# Substitutions in a nanobody directed at a Bacillus DUF4359 protein

The nanobody covers a mixed surface of a Bacillus DUF4359 domain-containing protein: a helical face with exposed hydrophobic side chains, a polar loop with accessible backbone, and a second loop nearby. All structures and binding effects described here are computed, and none is measured.

Target sequence: MFEKVSPKRGAIHGIIVFTIVMSFNSFVQLYKPNNSLDLYQLIRFADDFEEAQSLMLDGYEDNFRKEDFEAIQNSFSTDRISQFTLIQYRNKSYLIETSPGTNRIQTLKILAVEELPTEIRDYFLEIRP

Starting nanobody: QVQLVETGGGLVQAGGSLRLSCAASGNTFGIKEMGWYRQAPGKQRELVAAISTVGSTEYADSVQGRFTISRDNAKNAVYLQMNSLTPEDTAVYFCNANKIVDWDLGRFEDYWGQGTQVTVSS

This is the structural model for those sequences.
Amino acid sequence: MFEKVSPKRGAIHGIIVFTIVMSFNSFVQLYKPNNSLDLYQLIRFADDFEEAQSLMLDGYEDNFRKEDFEAIQNSFSTDRISQFTLIQYRNKSYLIETSPGTNRIQTLKILAVEELPTEIRDYFLEIRP
Amino acid sequence: QVQLVETGGGLVQAGGSLRLSCAASGNTFGIKEMGWYRQAPGKQRELVAAISTVGSTEYADSVQGRFTISRDNAKNAVYLQMNSLTPEDTAVYFCNANKIVDWDLGRFEDYWGQGTQVTVSS
Repeated sequence: MFEKVSPKRGAIHGIIVFTIVMSFNSFVQLYKPNNSLDLYQLIRFADDFEEAQSLMLDGYEDNFRKEDFEAIQNSFSTDRISQFTLIQYRNKSYLIETSPGTNRIQTLKILAVEELPTEIRDYFLEIRP
Repeated sequence: QVQLVETGGGLVQAGGSLRLSCAASGNTFGIKEMGWYRQAPGKQRELVAAISTVGSTEYADSVQGRFTISRDNAKNAVYLQMNSLTPEDTAVYFCNANKIVDWDLGRFEDYWGQGTQVTVSS
């Protein structure tokens, strides 16, 4: 025989479930990588190539070769992490070097702003059309 | 500055086991990875095993399944359990800590122990 849940008890159960789900979602979002260092470490310490590939945007998997994953995992420890933003205009490109974003609360800082030479711009247009 | 002190090396027969220990002291904030490297005579130093601050691990193919890296965060220590040793494992083993030392420039430094000899006789 099933006991009927009263409206007040049902509302309390709903609040408890909602709070648990919201707390879990917030926890999951906090552990997703949002900076270059965390993303790099997820690749370096992935259990296998499939796990590292799971970090990719759907449809971009061909841009990450197993040989490069293996090289990252087998490399010596890191000397430097740098972060660059490539700005593509119709007829020129700029490169902005920033601090790498090494945790979730640090703000990015600009280290350099440069226009790319034409040959380097053409290379990037070729690999990311 | 980080100081690394290694213990546990020695002579062991093929098929045997050995456990290396490394204690880190000094300014350990910013260490992102610790690990073990080895160097045999006439060869380049190579990664053996690495462990992240949250305990994720990576191993060289040649030691996968035989060696286990672990850490004790309370002691700032890492360990390498080496099982099923072969003469090809003979090398000087170095403890490494890789620390971010400039958060804005993204620059890291490596700190190394003195090295401990592991010799596996046939």

Residues are numbered sequentially along each chain, without an antibody numbering scheme, and all substitutions are in the binder. Of its three binding loops, CDR2 gathers around target F45, CDR1 uses E33 to form a salt bridge with target R44, and CDR3 follows the target loop from S77 to I81. Framework residues Y37 and R45 rest against target F76. This design is the first running best.

## 1. S52N/L105T/G106L

S52 contacts target F45, L105 meets target R80 and L111, and G106 shares a backbone hydrogen bond with target I81. Owing to these substitutions, the predicted complex weakens. The mutant has no reliable pose, so its contacts cannot explain the loss, and the starting design is kept.

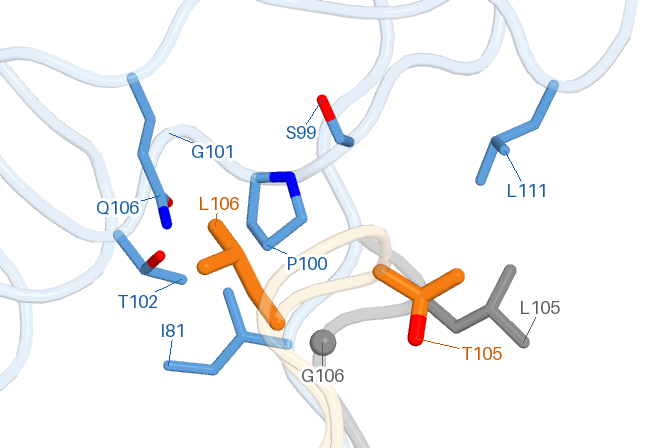
L105T and G106L, overlaid on the earlier pose near target I81, P100 and L111, with old side chains gray, new ones orange and target residues blue. Dashes in these pictures mark polar contacts in a single prediction; the discussion ignores those that don't recur across predictions.

## 2. E58L/D104E/G106L

E58 lies against target F45 and hydrogen-bonds to target Q73, D104 pairs with target K109, and G106 offers only backbone. For this mutant, predicted affinity rises sharply, and it becomes the running best.

L58 packs against target R44 and F45, while E104 preserves the salt bridge. L106 keeps the backbone bond and adds side-chain contacts with target L37, I81, P100 and T102. Elsewhere, binder F29 and W103 reach target R104. Burial of nonpolar surface by the leucines probably helps, although no substitution is isolated. G106L also appears in the weaker first mutant, so the accompanying changes matter.

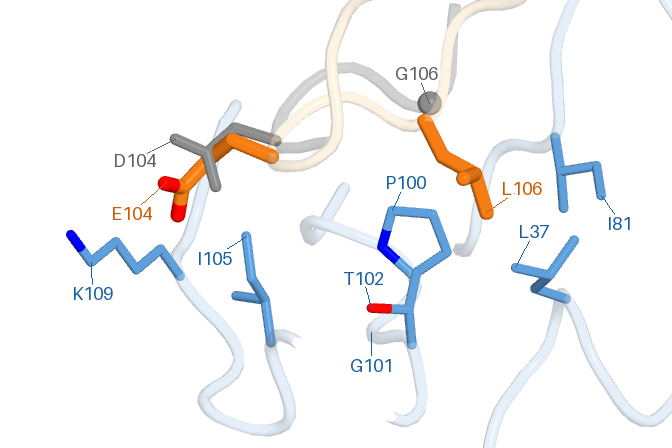
G106L and D104E with target L37, I81, P100, T102 and K109.

## 3. T57A/L58V/Y59R/D110Y

T57 and Y59 only graze the target, L58 covers target R44 and F45, and D110 hydrogen-bonds to target S77. Here the substitutions greatly lower predicted binding. Y110 gains contacts along target S77 to D79, but V58 loses target R44 and binder A50 leaves target F45. Poorer packing on the helix may outweigh the tyrosine's additions.

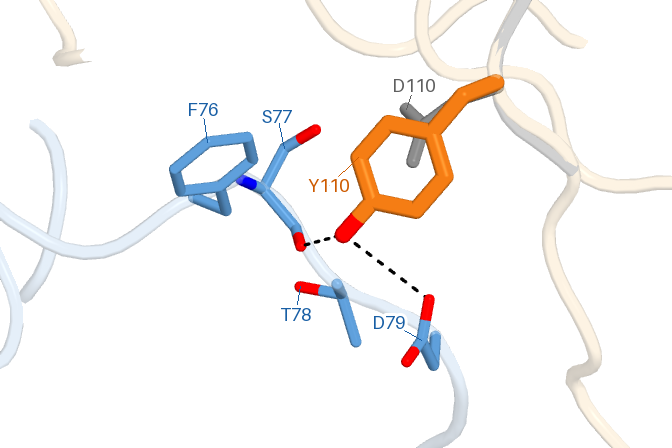
D110Y beside target F76, S77, T78 and D79.

## 4. V54G/L58E/N98Y/F108L

V54 has no steady contact, L58 sits on target R44 and F45, N98 hydrogen-bonds to target S77 and T78, and F108 spans target L37 and T78 to I81. The model suggests that this combination leaves affinity far lower than before. No dependable pose emerges; crowding at position 98 and reduced hydrophobic packing are possible causes.

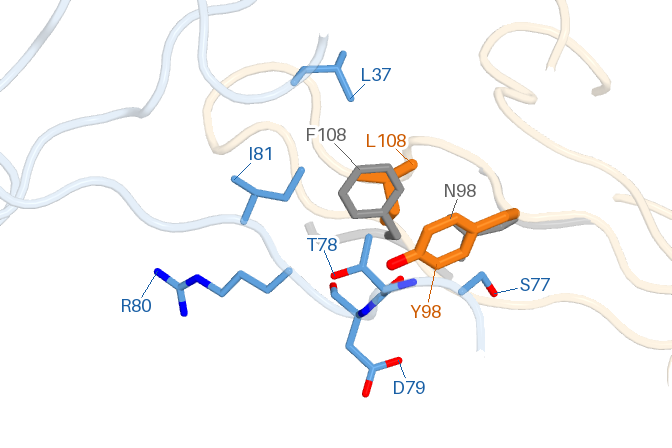
F108L and N98Y, overlaid on the earlier pose near target L37 and S77 to I81.

## 5. F29Q/S56L/L58I/L106Y

F29 contacts target R104, S56 and L58 flank target F45, and L106 sits among target L37, I81, P100 and T102. With these changes, the modelled complex weakens markedly. L56 and I58 keep the same partners, but Q29 disengages. Y106 hydrogen-bonds to target N35 and loses target T102, suggesting that a ring fits this site differently from leucine.

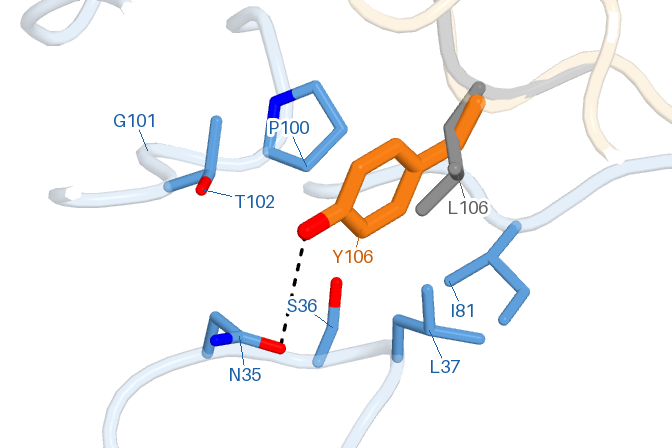
L106Y with target N35, L37, I81, P100 and T102.

## 6. T57V/W103Y/L106M/R107D

T57 skims target F45, W103 contacts target T102 and R104, L106 occupies the site around target I81, and R107 lies against the similarly charged target R80. For this mutant, predicted affinity falls relative to the running best. D107 forms a salt bridge with target R80 and M106 retains leucine's partners, but Y103 and F29 both lose target R104. That loss may offset the improved charge pairing.

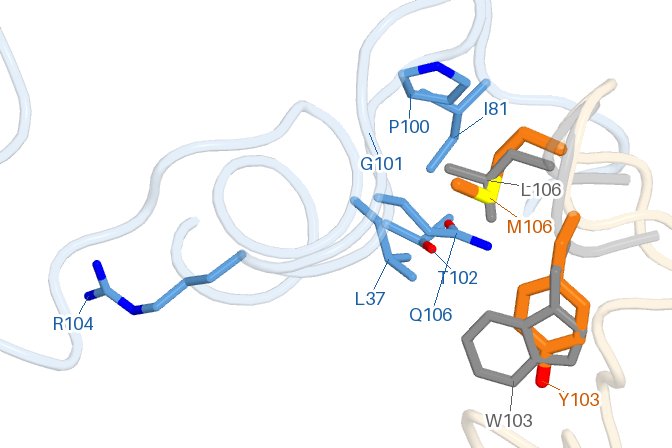
L106M and W103Y with target L37, I81, T102 and R104.

## 7. S52D/L58I/F108Y

S52 and L58 contact target F45, and F108 lies against target L37 and the polar loop. Here the substitutions sharply lower computed binding. The pose is uncertain, though placing a carboxylate and a hydroxyl at packed positions could carry a cost in shedding water.

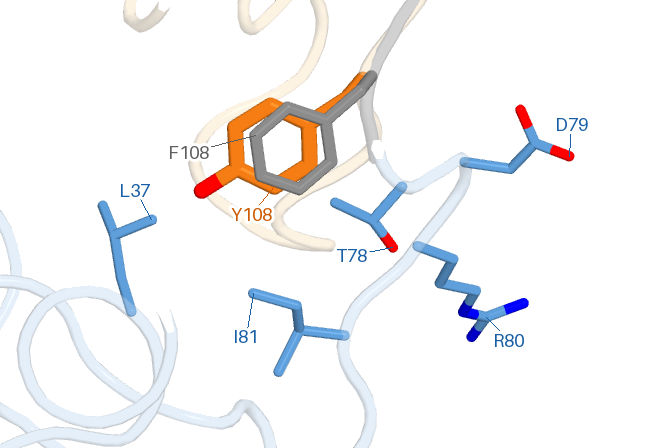
F108Y, overlaid on the earlier pose near target L37 and T78 to I81.

## 8. S52Y/S56A/R107W/F108L

Both serines touch target F45, while R107 and F108 meet the target loop around R80. The model suggests that these changes leave affinity much lower than before. The mutant cannot be placed reliably. It shares F108L with mutant 4, which hints that the aromatic ring matters without isolating its effect.

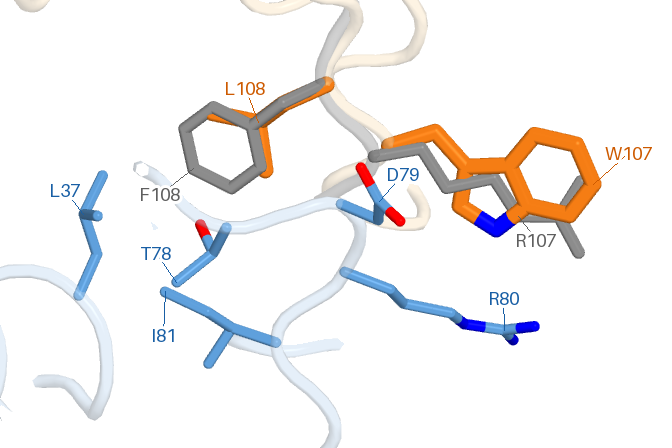
F108L and R107W with target L37, D79, R80 and I81.

## 9. S56Y/Y59F/I100R/L106H

S56 contacts target F45, Y59 and I100 brush target N74 and L37 respectively, and L106 fills the site beside target L37 and I81. Owing to this set, the predicted complex weakens greatly. No clear pose results, but arginine and histidine may be too polar for the surface around target L37.

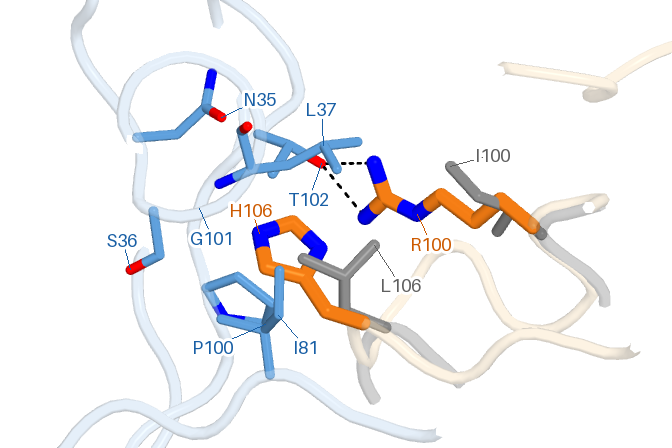
L106H and I100R with target L37, I81, P100 and T102.

## 10. F29L/K32N/L105W/L106V

F29, K32 and L105 contact target R104, Q41 and L111 respectively, and L106 reaches from target L37 to T102. For this mutant, expected affinity falls. N32 hydrogen-bonds to target Q41, but L29 and W105 make little contact, and V106 retains only its backbone bond to target I81. Valine is probably too short to supply leucine's packing.

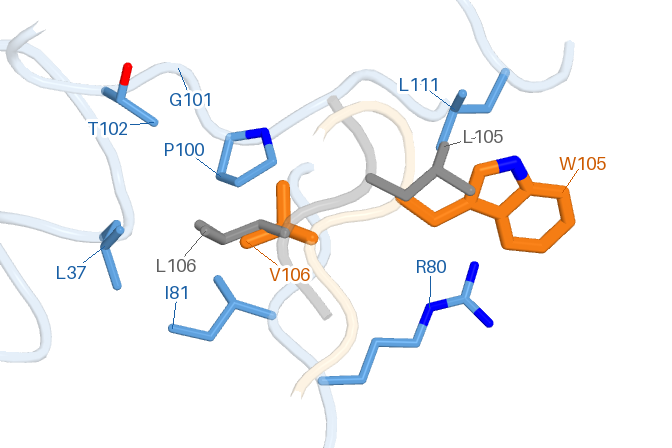
L106V and L105W with target L37, I81, P100 and L111.

## 11. K32Q/L58V/N98D/D110E

K32 engages target Q41, L58 covers target R44 and F45, and N98 and D110 hydrogen-bond to target S77. Here the changes lower predicted binding by a wide margin. D98 and E110 still touch target S77 but lose their hydrogen bonds, Q32 hardly reaches the target, and V58 again gives up target R44. Even chemically similar replacements appear to disturb the fit.

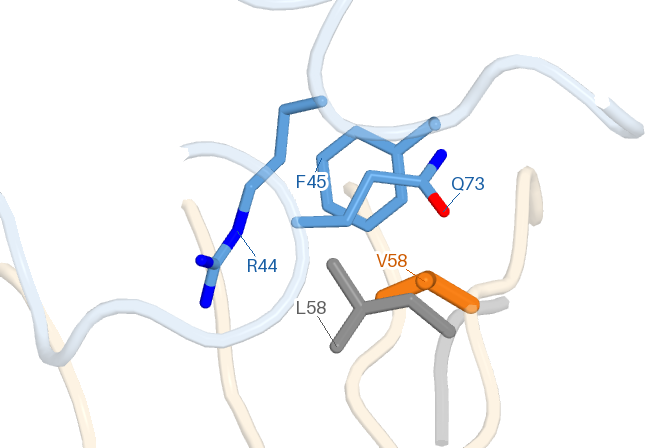
L58V with target R44, F45 and Q73.

## 12. I100Q/E104Y/L105N

I100 grazes target L37, E104 pairs with target K109, and L105 rests on target L111. The model puts this mutant's affinity far below that of the running best. The salt bridge disappears, and the new side chains only skim the surface. Binder W103 also loses target T102, consistent with a loosening of this part of CDR3.

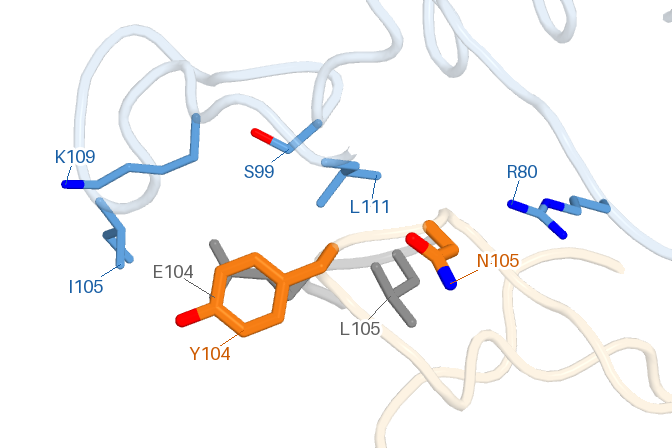
E104Y and L105N with target R80, S99, K109 and L111.

## 13. A50L/L58D/N98S/L106F

A50 and L58 border target F45, N98 bonds to target S77 and T78, and L106 packs beside target I81. With these substitutions, the computed complex weakens severely. There is no trustworthy pose to explain why, although added bulk at positions 50 and 106 or a charge beside target F45 could contribute.

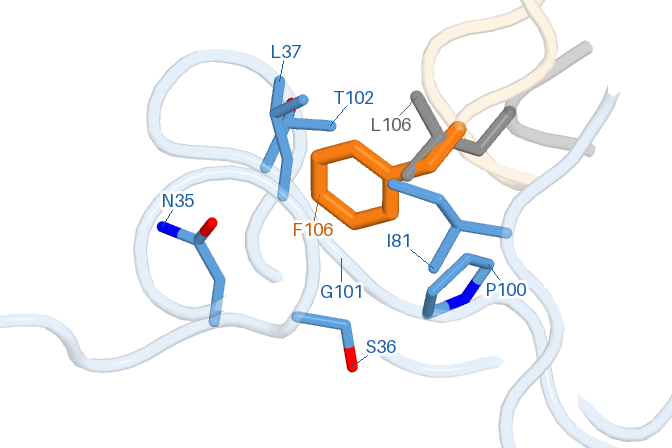
L106F, overlaid on the earlier pose near target L37, I81, P100 and T102.

## 14. F29L/V54A/I100S/R107I

F29 and R107 contact target R104 and R80 respectively, while V54 and I100 make little or no contact. For this mutant, predicted affinity drops steeply. The pose shifts, none of the new residues holds a steady contact, and binder K32 and A50 lose target Q41 and F45. The replaced residues may therefore help to orient the binder.

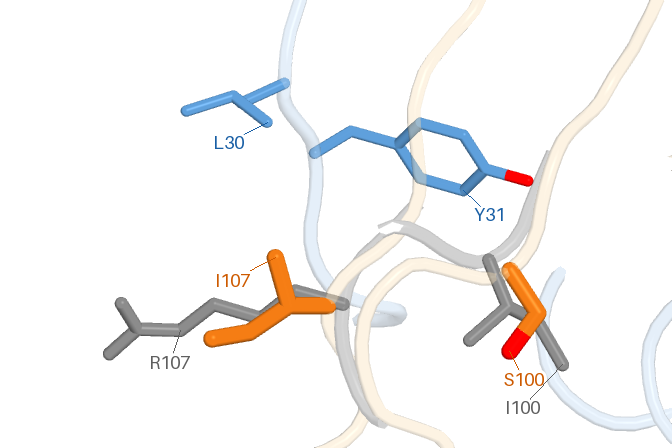
R107I and I100S near target L30 and Y31, with the old binder overlaid on the new pose.

## 15. K32P/S52N/N96L/L105T

K32 contacts target Q41, partly through a backbone hydrogen bond. S52 touches target F45, N96 grazes target S77, and L105 rests on target L111. Here the substitutions raise predicted binding, and the mutant becomes the running best.

P32 largely releases target Q41, but N52 hydrogen-bonds to it while staying against target F45. T105 keeps target L111, and L96 remains peripheral. Asparagine's longer reach may help, and proline may stiffen CDR1. S52N and L105T also occur in the weaker first mutant, so any benefit from them seems to depend on context.

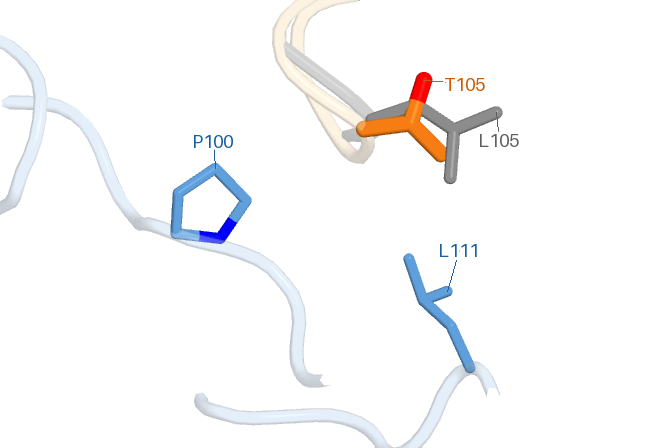
L105T with target P100 and L111.

## 16. S56R/W103E/T105L

S56 contacts target F45, W103 lies on target T102 and R104, and T105 meets target L111. The model suggests that these changes leave affinity about where it was, so the running best is retained. R56 forms salt bridges with target D47 and E51, and E103 with target R104, while binder L106 loses target T102. Exposed ion pairs compete with water, which may explain the lack of gain.

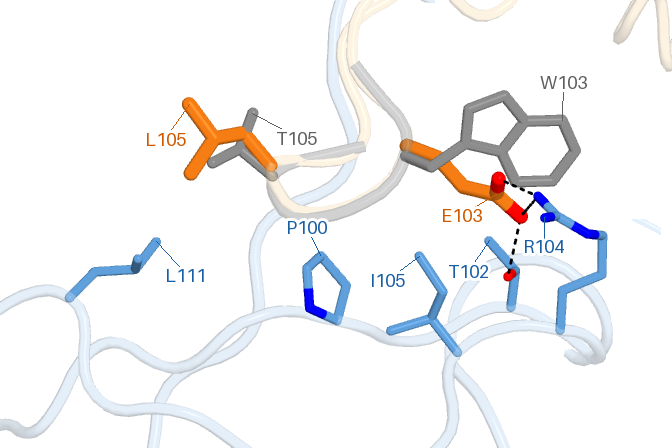
W103E and T105L with target T102, R104, I105 and L111.

## 17. P32W/S56D/N98F/E104D

In the running best, P32 and E104 only brush the target, S56 contacts target F45, and N98 hydrogen-bonds to the backbone of target T78. Owing to these substitutions, the predicted complex weakens greatly. The pose is unresolved, but phenylalanine cannot reproduce asparagine's side-chain hydrogen bonding, which is one possible cause.

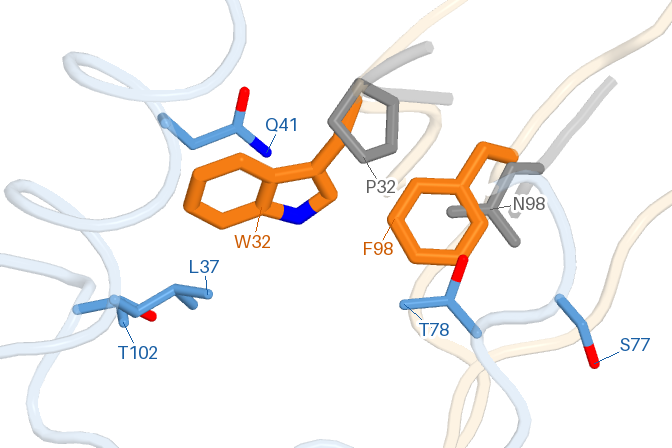
P32W and N98F with target L37, Q41, S77 and T78.

## The resulting design and the target's preferences

Mutant 15 is the best design overall, carrying K32P/S52N/E58L/N96L/D104E/L105T/G106L. Its predicted binding is far better than that of the start, and its interface is modelled with moderate confidence.

Final sequence: QVQLVETGGGLVQAGGSLRLSCAASGNTFGIPEMGWYRQAPGKQRELVAAINTVGSTLYADSVQGRFTISRDNAKNAVYLQMNSLTPEDTAVYFCLANKIVDWETLRFEDYWGQGTQVTVSS

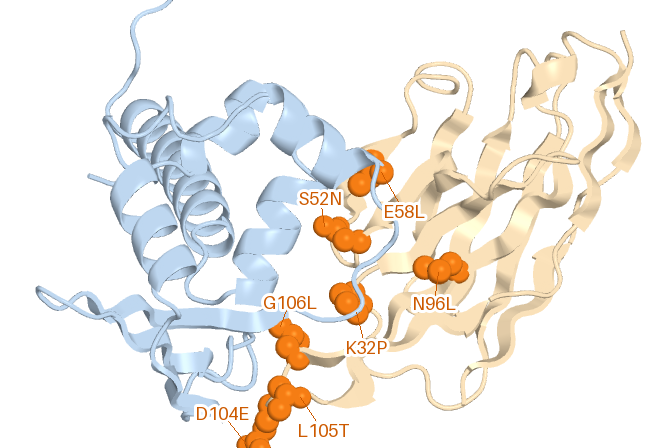
The final complex, with the target pale blue, the binder pale orange and side chains that differ from the start as orange spheres.

Because substitutions arrive in groups, preferences at single positions are inferences. The predictions favor leucine at two hydrophobic sites: binder position 58 against target R44 and F45, and position 106 among target L37, I81, P100 and T102. Every mutant replacing either leucine fares worse, even with a similar side chain. Around the helix, they favor compact A50, an N52 that reaches target Q41, and E33 paired with target R44, although E33 is never varied.

Along the target's polar loop, the favored binder keeps aromatic F108, hydrogen-bonding N98 and D110, and backbone bonds to target D79 and I81, with the unvaried Y37 and R45 covering target F76. Binder positions 56, 103 and 105 tolerate some change, but additional salt bridges bring no evident gain. The predictions disfavor combinations that put acidic residues beside target F45, introduce rings at binder positions 98 or 106, or strip away the contacts holding CDR3 against the target.